# Reshaping a nanobody against a sulfur carrier protein

The target is a sulfur carrier protein from Marinagarivorans: MTTTINISINGERQDTAENNLAKLIATLNTGDQYAVARNGEFVPKRLHEETVLEDGDTLDIVTPVGGG

The starting binder is a nanobody of 126 residues: DVQLVESGGGLVQAGGSLRLSCAASGFTDDNALLYWGRQAPGKGREWVSGIFVIDGSPAYASSVKGRFTISRDNAKNTLYLQMNNLKPEDTALYYCVKLDLGGPDSKDPSDDVAYWGQGTQVTVSS

Predicted structure:
């Protein structure tokens, strides 16, 4: 029995065994300046540790534009 | 207290334009995203466009990219959403939100959730 889920992050699909939003974000090295929307609805950062991702979820991770 | 007051909604024909305003007060120097969300009847809420307070960087949901433009007037603490080429599926209650981006150490109850305005209705007729 697999714990792998398929999710979309900023339009790119990927398989992951990590269904905890906070832990998934930690693997992405986004820094301190970001916001995450799950299925269209922003999740306050305090709630990331309590958010369980499901197969088919779509994440929009928005960050300030760097460089230029 | 954080206060968000939306205006600029109304009835418009498909293909038309509207400009929404959100007067924001009661916060300074916050690590926050100021954003517009919308909720159509019988549907869940979805974000539309946002701006990071710290540096003014914009973000757009894919469904509105190229049609909507977000901007902010820092001197007036006012967030704007210019909506062009409106479609009937854009019909919704539009509300502005201040989303706290503080770390997990934030214990201020007012920073645990987004702050919401009452919303302004946009109705797009065909």
């Amino acid at each position: 029995m697999t714990t792998t889920i398929n999710i979309s992050i900023n339009g790119e699909r990927q398989d992951t065994a990590e269904n905890n939003l906070a832990k998934l974000i930690a693997t992405l090295n986004t820094g301190d300046q970001y916001a995450v929307a799950r299925n269209g609805e922003f999740v306050p950062k305090r709630l990331h540790e309590e958010t369980v991702l499901e197969d088919g979820d779509t994440l929009d991770i928005v960050t300030p534009v760097g460089g230029g | 207290d954080v206060q968000l007051v939306e205006s600029g909604g109304g009835l418009v024909q498909a293909g038309g334009s509207l400009r929404l305003s959100c007067a924001a007060s009661g916060f300074t120097d916050d690590n926050a995203l100021l954003y517009w969300g919308r909720q159509a009847p019988g549907k869940g809420r979805e974000w539309v466009s946002g701006i990071f307070v710290i540096d003014g960087s914009p973000a757009y949901a894919s469904s509105v990219k190229g049609r909507f433009t977000i901007s902010r007037d820092n001197a007036k603490n006012t967030l704007y959403l210019q909506m062009n080429n409106l479609k009937p599926e854009d019909t919704a209650l539009y509300y502005c939100v201040k989303l706290d981006l503080g770390g997990p150490d934030s214990k201020d109850p007012s920073d645990d959730v987004a702050y919401w305005g009452q919303g302004t209705q946009v109705t797009v007729s065909s």

Residues are numbered sequentially along each chain, not by an antibody scheme. The target site combines strand residues Ala35, Asp60 and Val62, loop residues including Gln33, Gly40 to Pro44 and Pro64, and helical Lys45 and Arg46.

The binder initially meets target Phe42 with Leu33 and Tyr35 of CDR1 and Leu99 of CDR3. Its CDR2 covers target Val62 to Pro64. In the framework, binder Trp47 lies against target Gly40, Phe42, Asp60 and Val62, while binder Arg45 pairs with target Glu41.

All structures and binding effects here are computed predictions, not measurements. Each round makes several swaps in the parent, the best design so far.

## Round 1

N31A+Y35V+A59P ranks far lower than the parent, and no reliable pose emerges. In the parent, binder Tyr35 rests on target Phe42 and binder Ala59 on target Val62. Valine shortens the first side chain and proline constrains the backbone at the second, so either could be responsible.

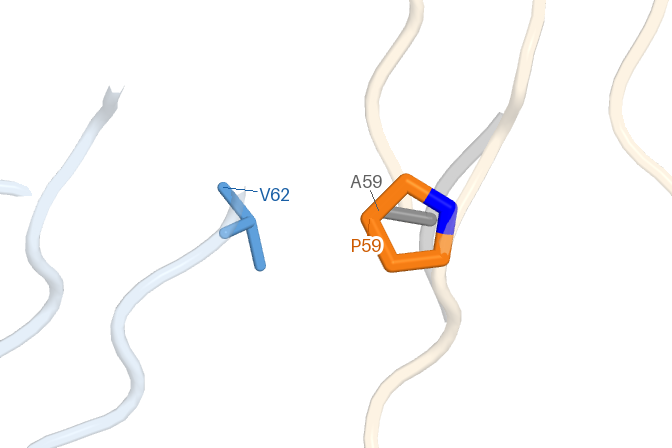
A59P near target Val62, overlaid on the parent's pose, with the old side chain gray, the new one orange and target residues blue. In every panel, a dashed line is a polar contact in that particular model; some don't hold up in repeat predictions, and the text doesn't count them.

## Round 2

Y35G+S57F+G102N is predicted to bind worse. Binder Gly35 cannot reach target Phe42. Binder Phe57 lies against target Pro64 and Val65 but gives up serine's hydrogen bond to the Val65 backbone, while binder Asn102 only grazes target Lys45. The new contacts apparently fail to repay the losses.

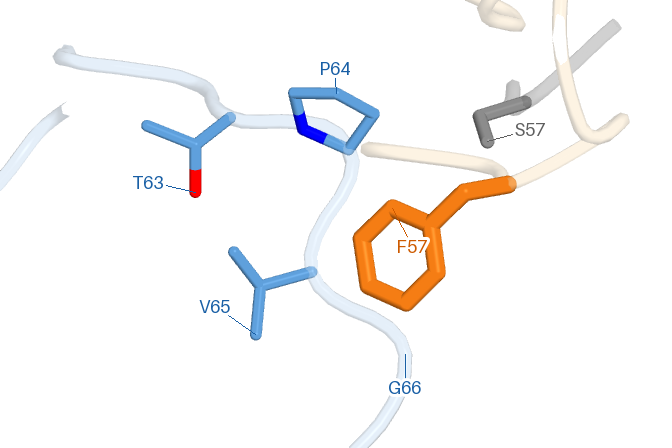
S57F beside target Thr63, Pro64, Val65 and Gly66.

## Round 3

The calculation strongly disfavors F52G+I54E+D112L and cannot place it with confidence. Glycine removes a CDR2 ring that spans target Tyr34, Val62, Thr63 and Pro64. Glutamate puts a charge beside target Gln33, and leucine cannot keep Asp112's salt bridge to target Arg46.

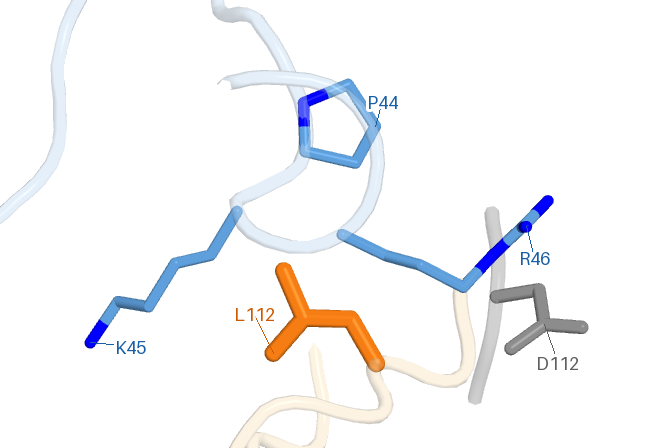
D112L near target Pro44, Lys45 and Arg46, overlaid on the parent's pose.

## Round 4

N31F+L33D+S106Y ranks far lower, again without a dependable pose. Binder Asn31 and Ser106 have little or no target contact in the parent, whereas Leu33 sits against target Phe42. That makes Asp33 the likeliest culprit, since burying a carboxylate beside a nonpolar ring is costly.

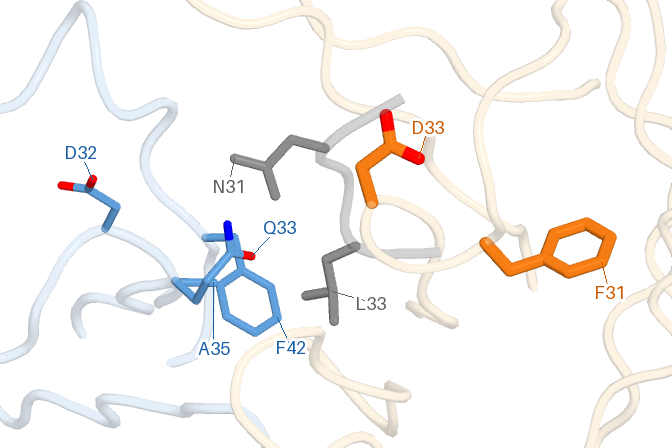
L33D+N31F near target Asp32, Gln33, Ala35 and Phe42, overlaid on the parent's pose.

## Round 5

D55I+L99M+L101E is predicted to bind much worse, and its placement is uncertain. The parent's two CDR3 leucines cover nonpolar target surface, Leu99 at Phe42 and Pro44, and Leu101 at Ala35. Methionine is more flexible and glutamate is charged, so both may fit that surface poorly.

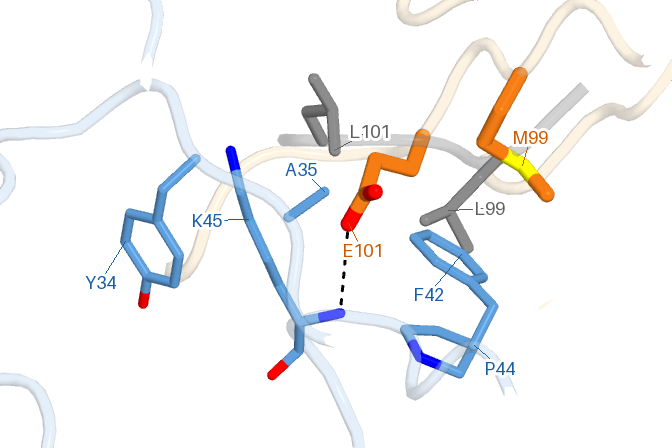
L101E+L99M with target Tyr34, Ala35, Phe42, Pro44 and Lys45.

## Round 6

Y35V+F52H+L101N is strongly disfavored, with no trustworthy pose. All three binder positions make hydrophobic contacts in the parent, including those to target Phe42, Val62 and Ala35. Smaller or more polar replacements probably weaken several parts of the interface at once.

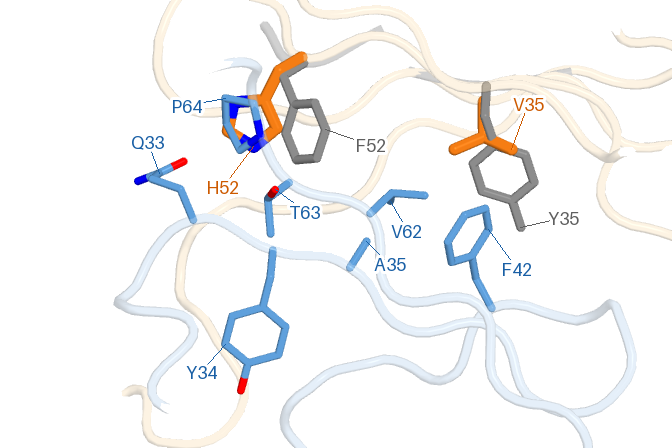
F52H+Y35V near target Ala35, Phe42, Val62 and Pro64, overlaid on the parent's pose.

## Round 7

I54Y+D55K+L101A ranks lower and also lacks a clear pose. Alanine trims the side chain that covers target Ala35, while CDR2 gains bulk near target Gln33 and reverses a charge near target Pro64. Their effects cannot be separated.

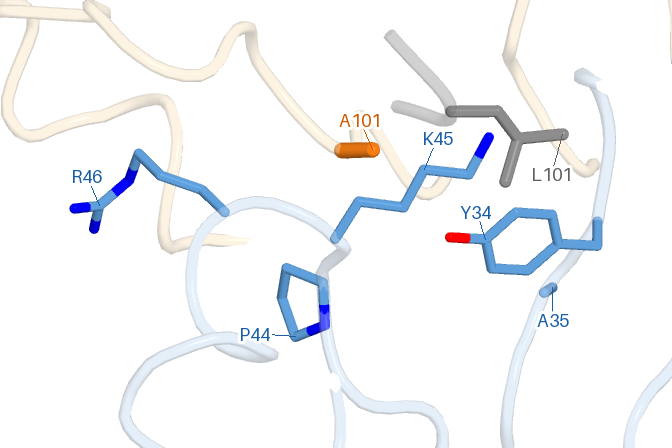
L101A with target Tyr34, Ala35, Pro44, Lys45 and Arg46.

## Round 8

For N31Y+F52N+L101F, predicted binding is much worse and the pose is unresolved. Asparagine cannot reproduce binder Phe52's broad packing around target Val62 and Pro64. The new rings near target Gln33 and Ala35 do not rescue the design, and may themselves fit badly.

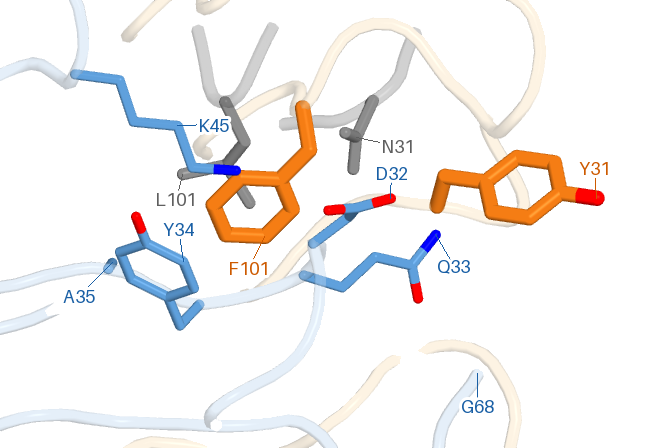
L101F+N31Y with target Asp32, Gln33, Tyr34, Ala35 and Lys45.

## Round 9

L33F+D100P+V113Q is predicted to bind better and becomes the parent. Where binder Leu33 meets only target Phe42, Phe33 also reaches target Ala35 and Val62, plausibly filling a hydrophobic gap. Binder Pro100 brushes target Pro44 and Lys45 and may stiffen CDR3, while Gln113 makes no lasting contact. Phe33 offers the clearest explanation, though it is not tested alone.

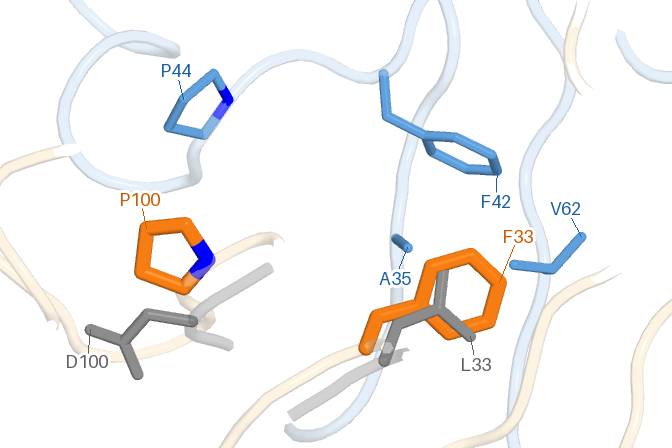
L33F+D100P with target Ala35, Phe42, Pro44 and Val62.

## Round 10

Y35K+L99I+S106M ranks far below the new parent and yields no convincing pose. Lysine replaces an aromatic neighbor of target Phe42 with a flexible, charged chain. Isoleucine branches closer to the backbone than leucine, which may upset packing against target Phe42 and Pro44.

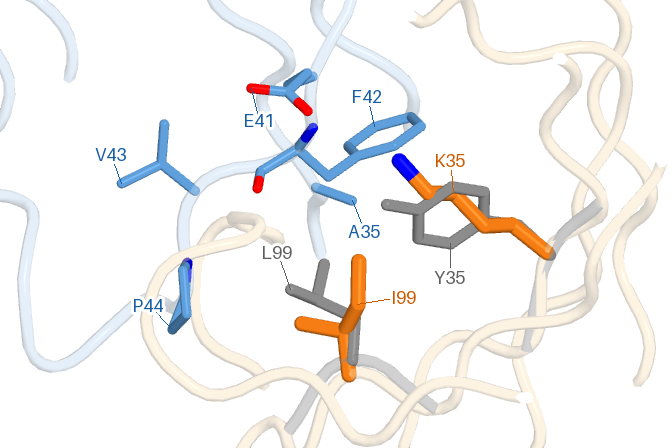
L99I+Y35K near target Ala35, Glu41, Phe42 and Pro44, overlaid on the parent's pose.

## Round 11

The calculation strongly disfavors Y35I+S57M+A59F. Binder Ile35 and Phe59 still meet target Phe42 and Val62, respectively, but Met57 hardly reaches target Pro64. Binder Trp47 loses target Val62, and Phe52 loses target Tyr34, which Leu101 picks up. The bulkier residue 59 may be displacing its neighbors.

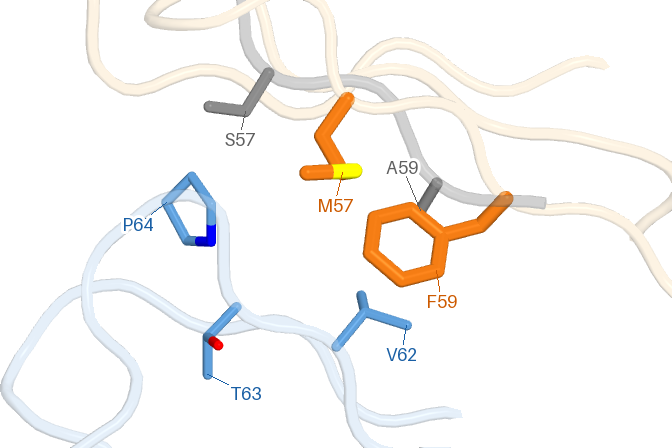
S57M+A59F beside target Val62, Thr63 and Pro64.

## Round 12

F52Y+D111Y+D112G is predicted to bind worse. Binder Tyr52 gains hydrogen bonds to the target backbone at Ala35 and Val62, but loses packing against Tyr34 and Ala35. Binder Tyr111 leans on target Arg46, while Gly112 abandons the salt bridge to it. The lost packing and charge pairing may outweigh the gains.

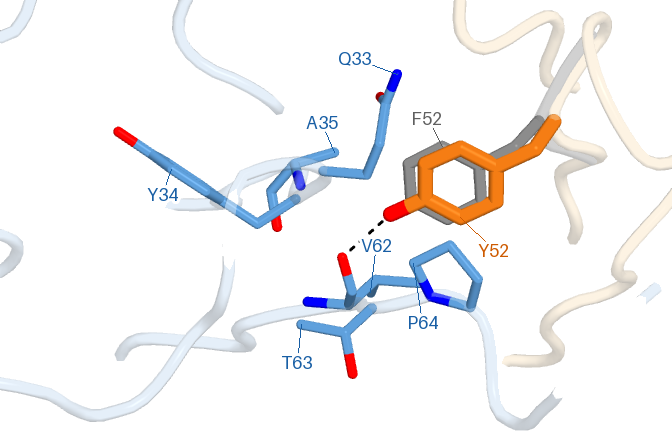
F52Y among target Gln33, Tyr34, Ala35, Val62, Thr63 and Pro64.

## Round 13

N31G+Y35W+P104L ranks lower. Glycine removes the hydrogen bond that binder Asn31 makes to target Gln33 in this parent, and Leu104 loses proline's light contact with target Arg46. Binder Trp35 stays on target Phe42, but the larger ring finds no new partner.

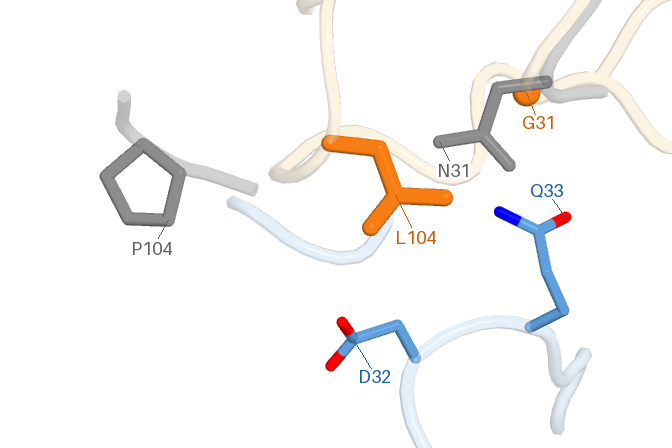
P104L+N31G with target Asp32 and Gln33, the parent overlaid on the new pose.

## Round 14

D55Y+P109K+A114D is favored by the calculation and is carried forward. Binder Asp55 only skims target Pro64, whereas Tyr55 packs against both Pro64 and Gln33. Binder Asp114 takes over the salt bridge to target Arg46, with Asp112 switching to a backbone hydrogen bond and Pro104 packing alongside. Binder Lys109 makes no steady contact, and Ala59 leaves target Val62. The added ring, the rearrangement around Arg46, or both could explain the gain.

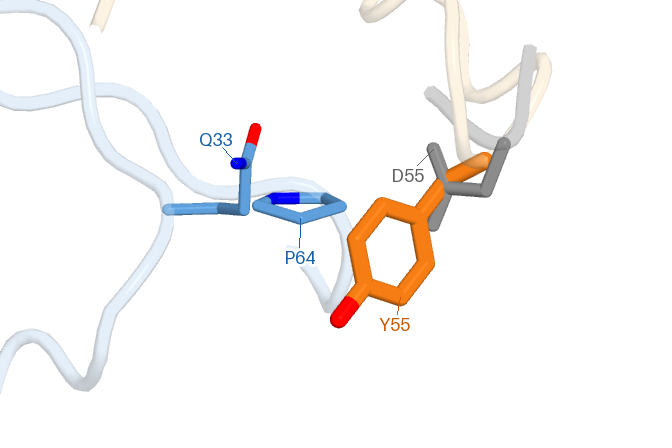
D55Y beside target Gln33 and Pro64.

## Round 15

N31D+I54L+Y55I ranks lower than this parent. Binder Asp31 keeps the hydrogen bond to target Gln33, and Ile55 still meets target Gln33 and Pro64. Binder Leu54 loses a marginal contact with Gln33, and Pro100 comes away from target Pro44. These modest changes do not clearly explain the result.

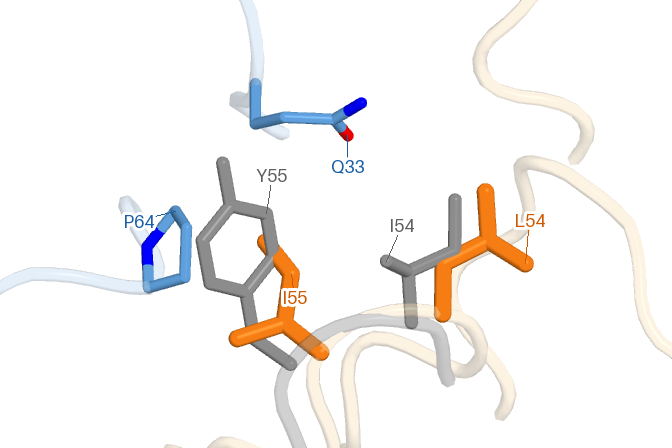
Y55I+I54L beside target Gln33 and Pro64.

## Round 16

Y35E+Y55A+D112L is predicted to bind much worse, and the pose shifts. Binder Glu35 puts a charge against target Phe42, Ala55 no longer reaches target Gln33, and Leu112 loses the backbone hydrogen bond to target Arg46. Binder Trp47 also loses its hydrogen bond to target Asp60, suggesting that the disturbance spreads across the interface.

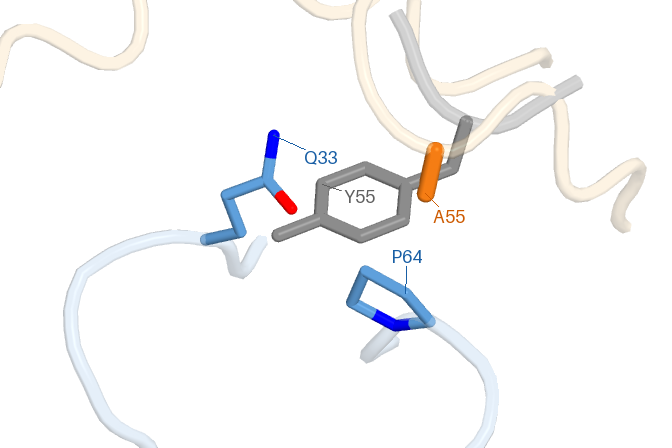
Y55A beside target Gln33 and Pro64.

## The resulting design

The best design comes from round 14 and carries L33F+D55Y+D100P+P109K+V113Q+A114D. It ranks far higher than the starting nanobody, and its modeled interface is moderately confident.

Its sequence is: DVQLVESGGGLVQAGGSLRLSCAASGFTDDNAFLYWGRQAPGKGREWVSGIFVIYGSPAYASSVKGRFTISRDNAKNTLYLQMNNLKPEDTALYYCVKLPLGGPDSKDKSDDQDYWGQGTQVTVSS

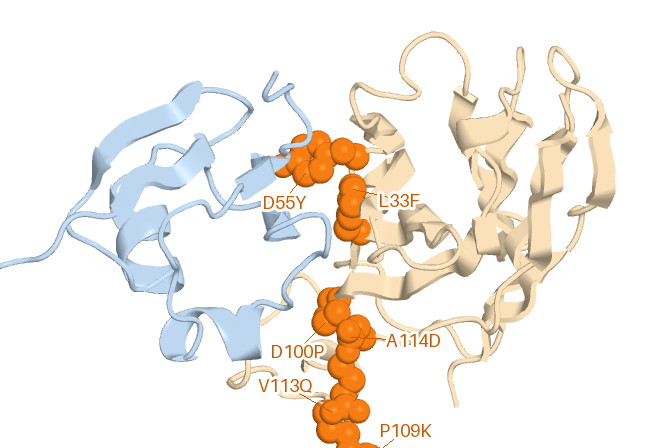
The final complex, with the target pale blue, the binder pale orange and the changed side chains as orange spheres.

## What this target wants from a binder

The predictions favor close hydrophobic cover over target Ala35, Phe42, Pro44 and Val62, supplied by binder Phe33, Tyr35 and Leu99, with Pro100 alongside. Binder Phe52 and Tyr55 extend that cover to target Pro64, next to a small, hydrogen-bonding Ser57. Framework Trp47 and Arg45 make extensive contacts but are never varied.

Around this core, the favored design has polar partners: binder Asn31 for target Gln33, the Leu101 backbone for target Lys45, and an aspartate for target Arg46, supplied by position 114 with Asp112 nearby.

The calculations argue against charges facing target Phe42, shrinking binder residue 52, and bulk at 57 or 59. Every variant that replaces binder Tyr35, Phe52, Leu99 or Leu101 ranks lower. Because the swaps always come in groups, these preferences remain inferences about individual positions.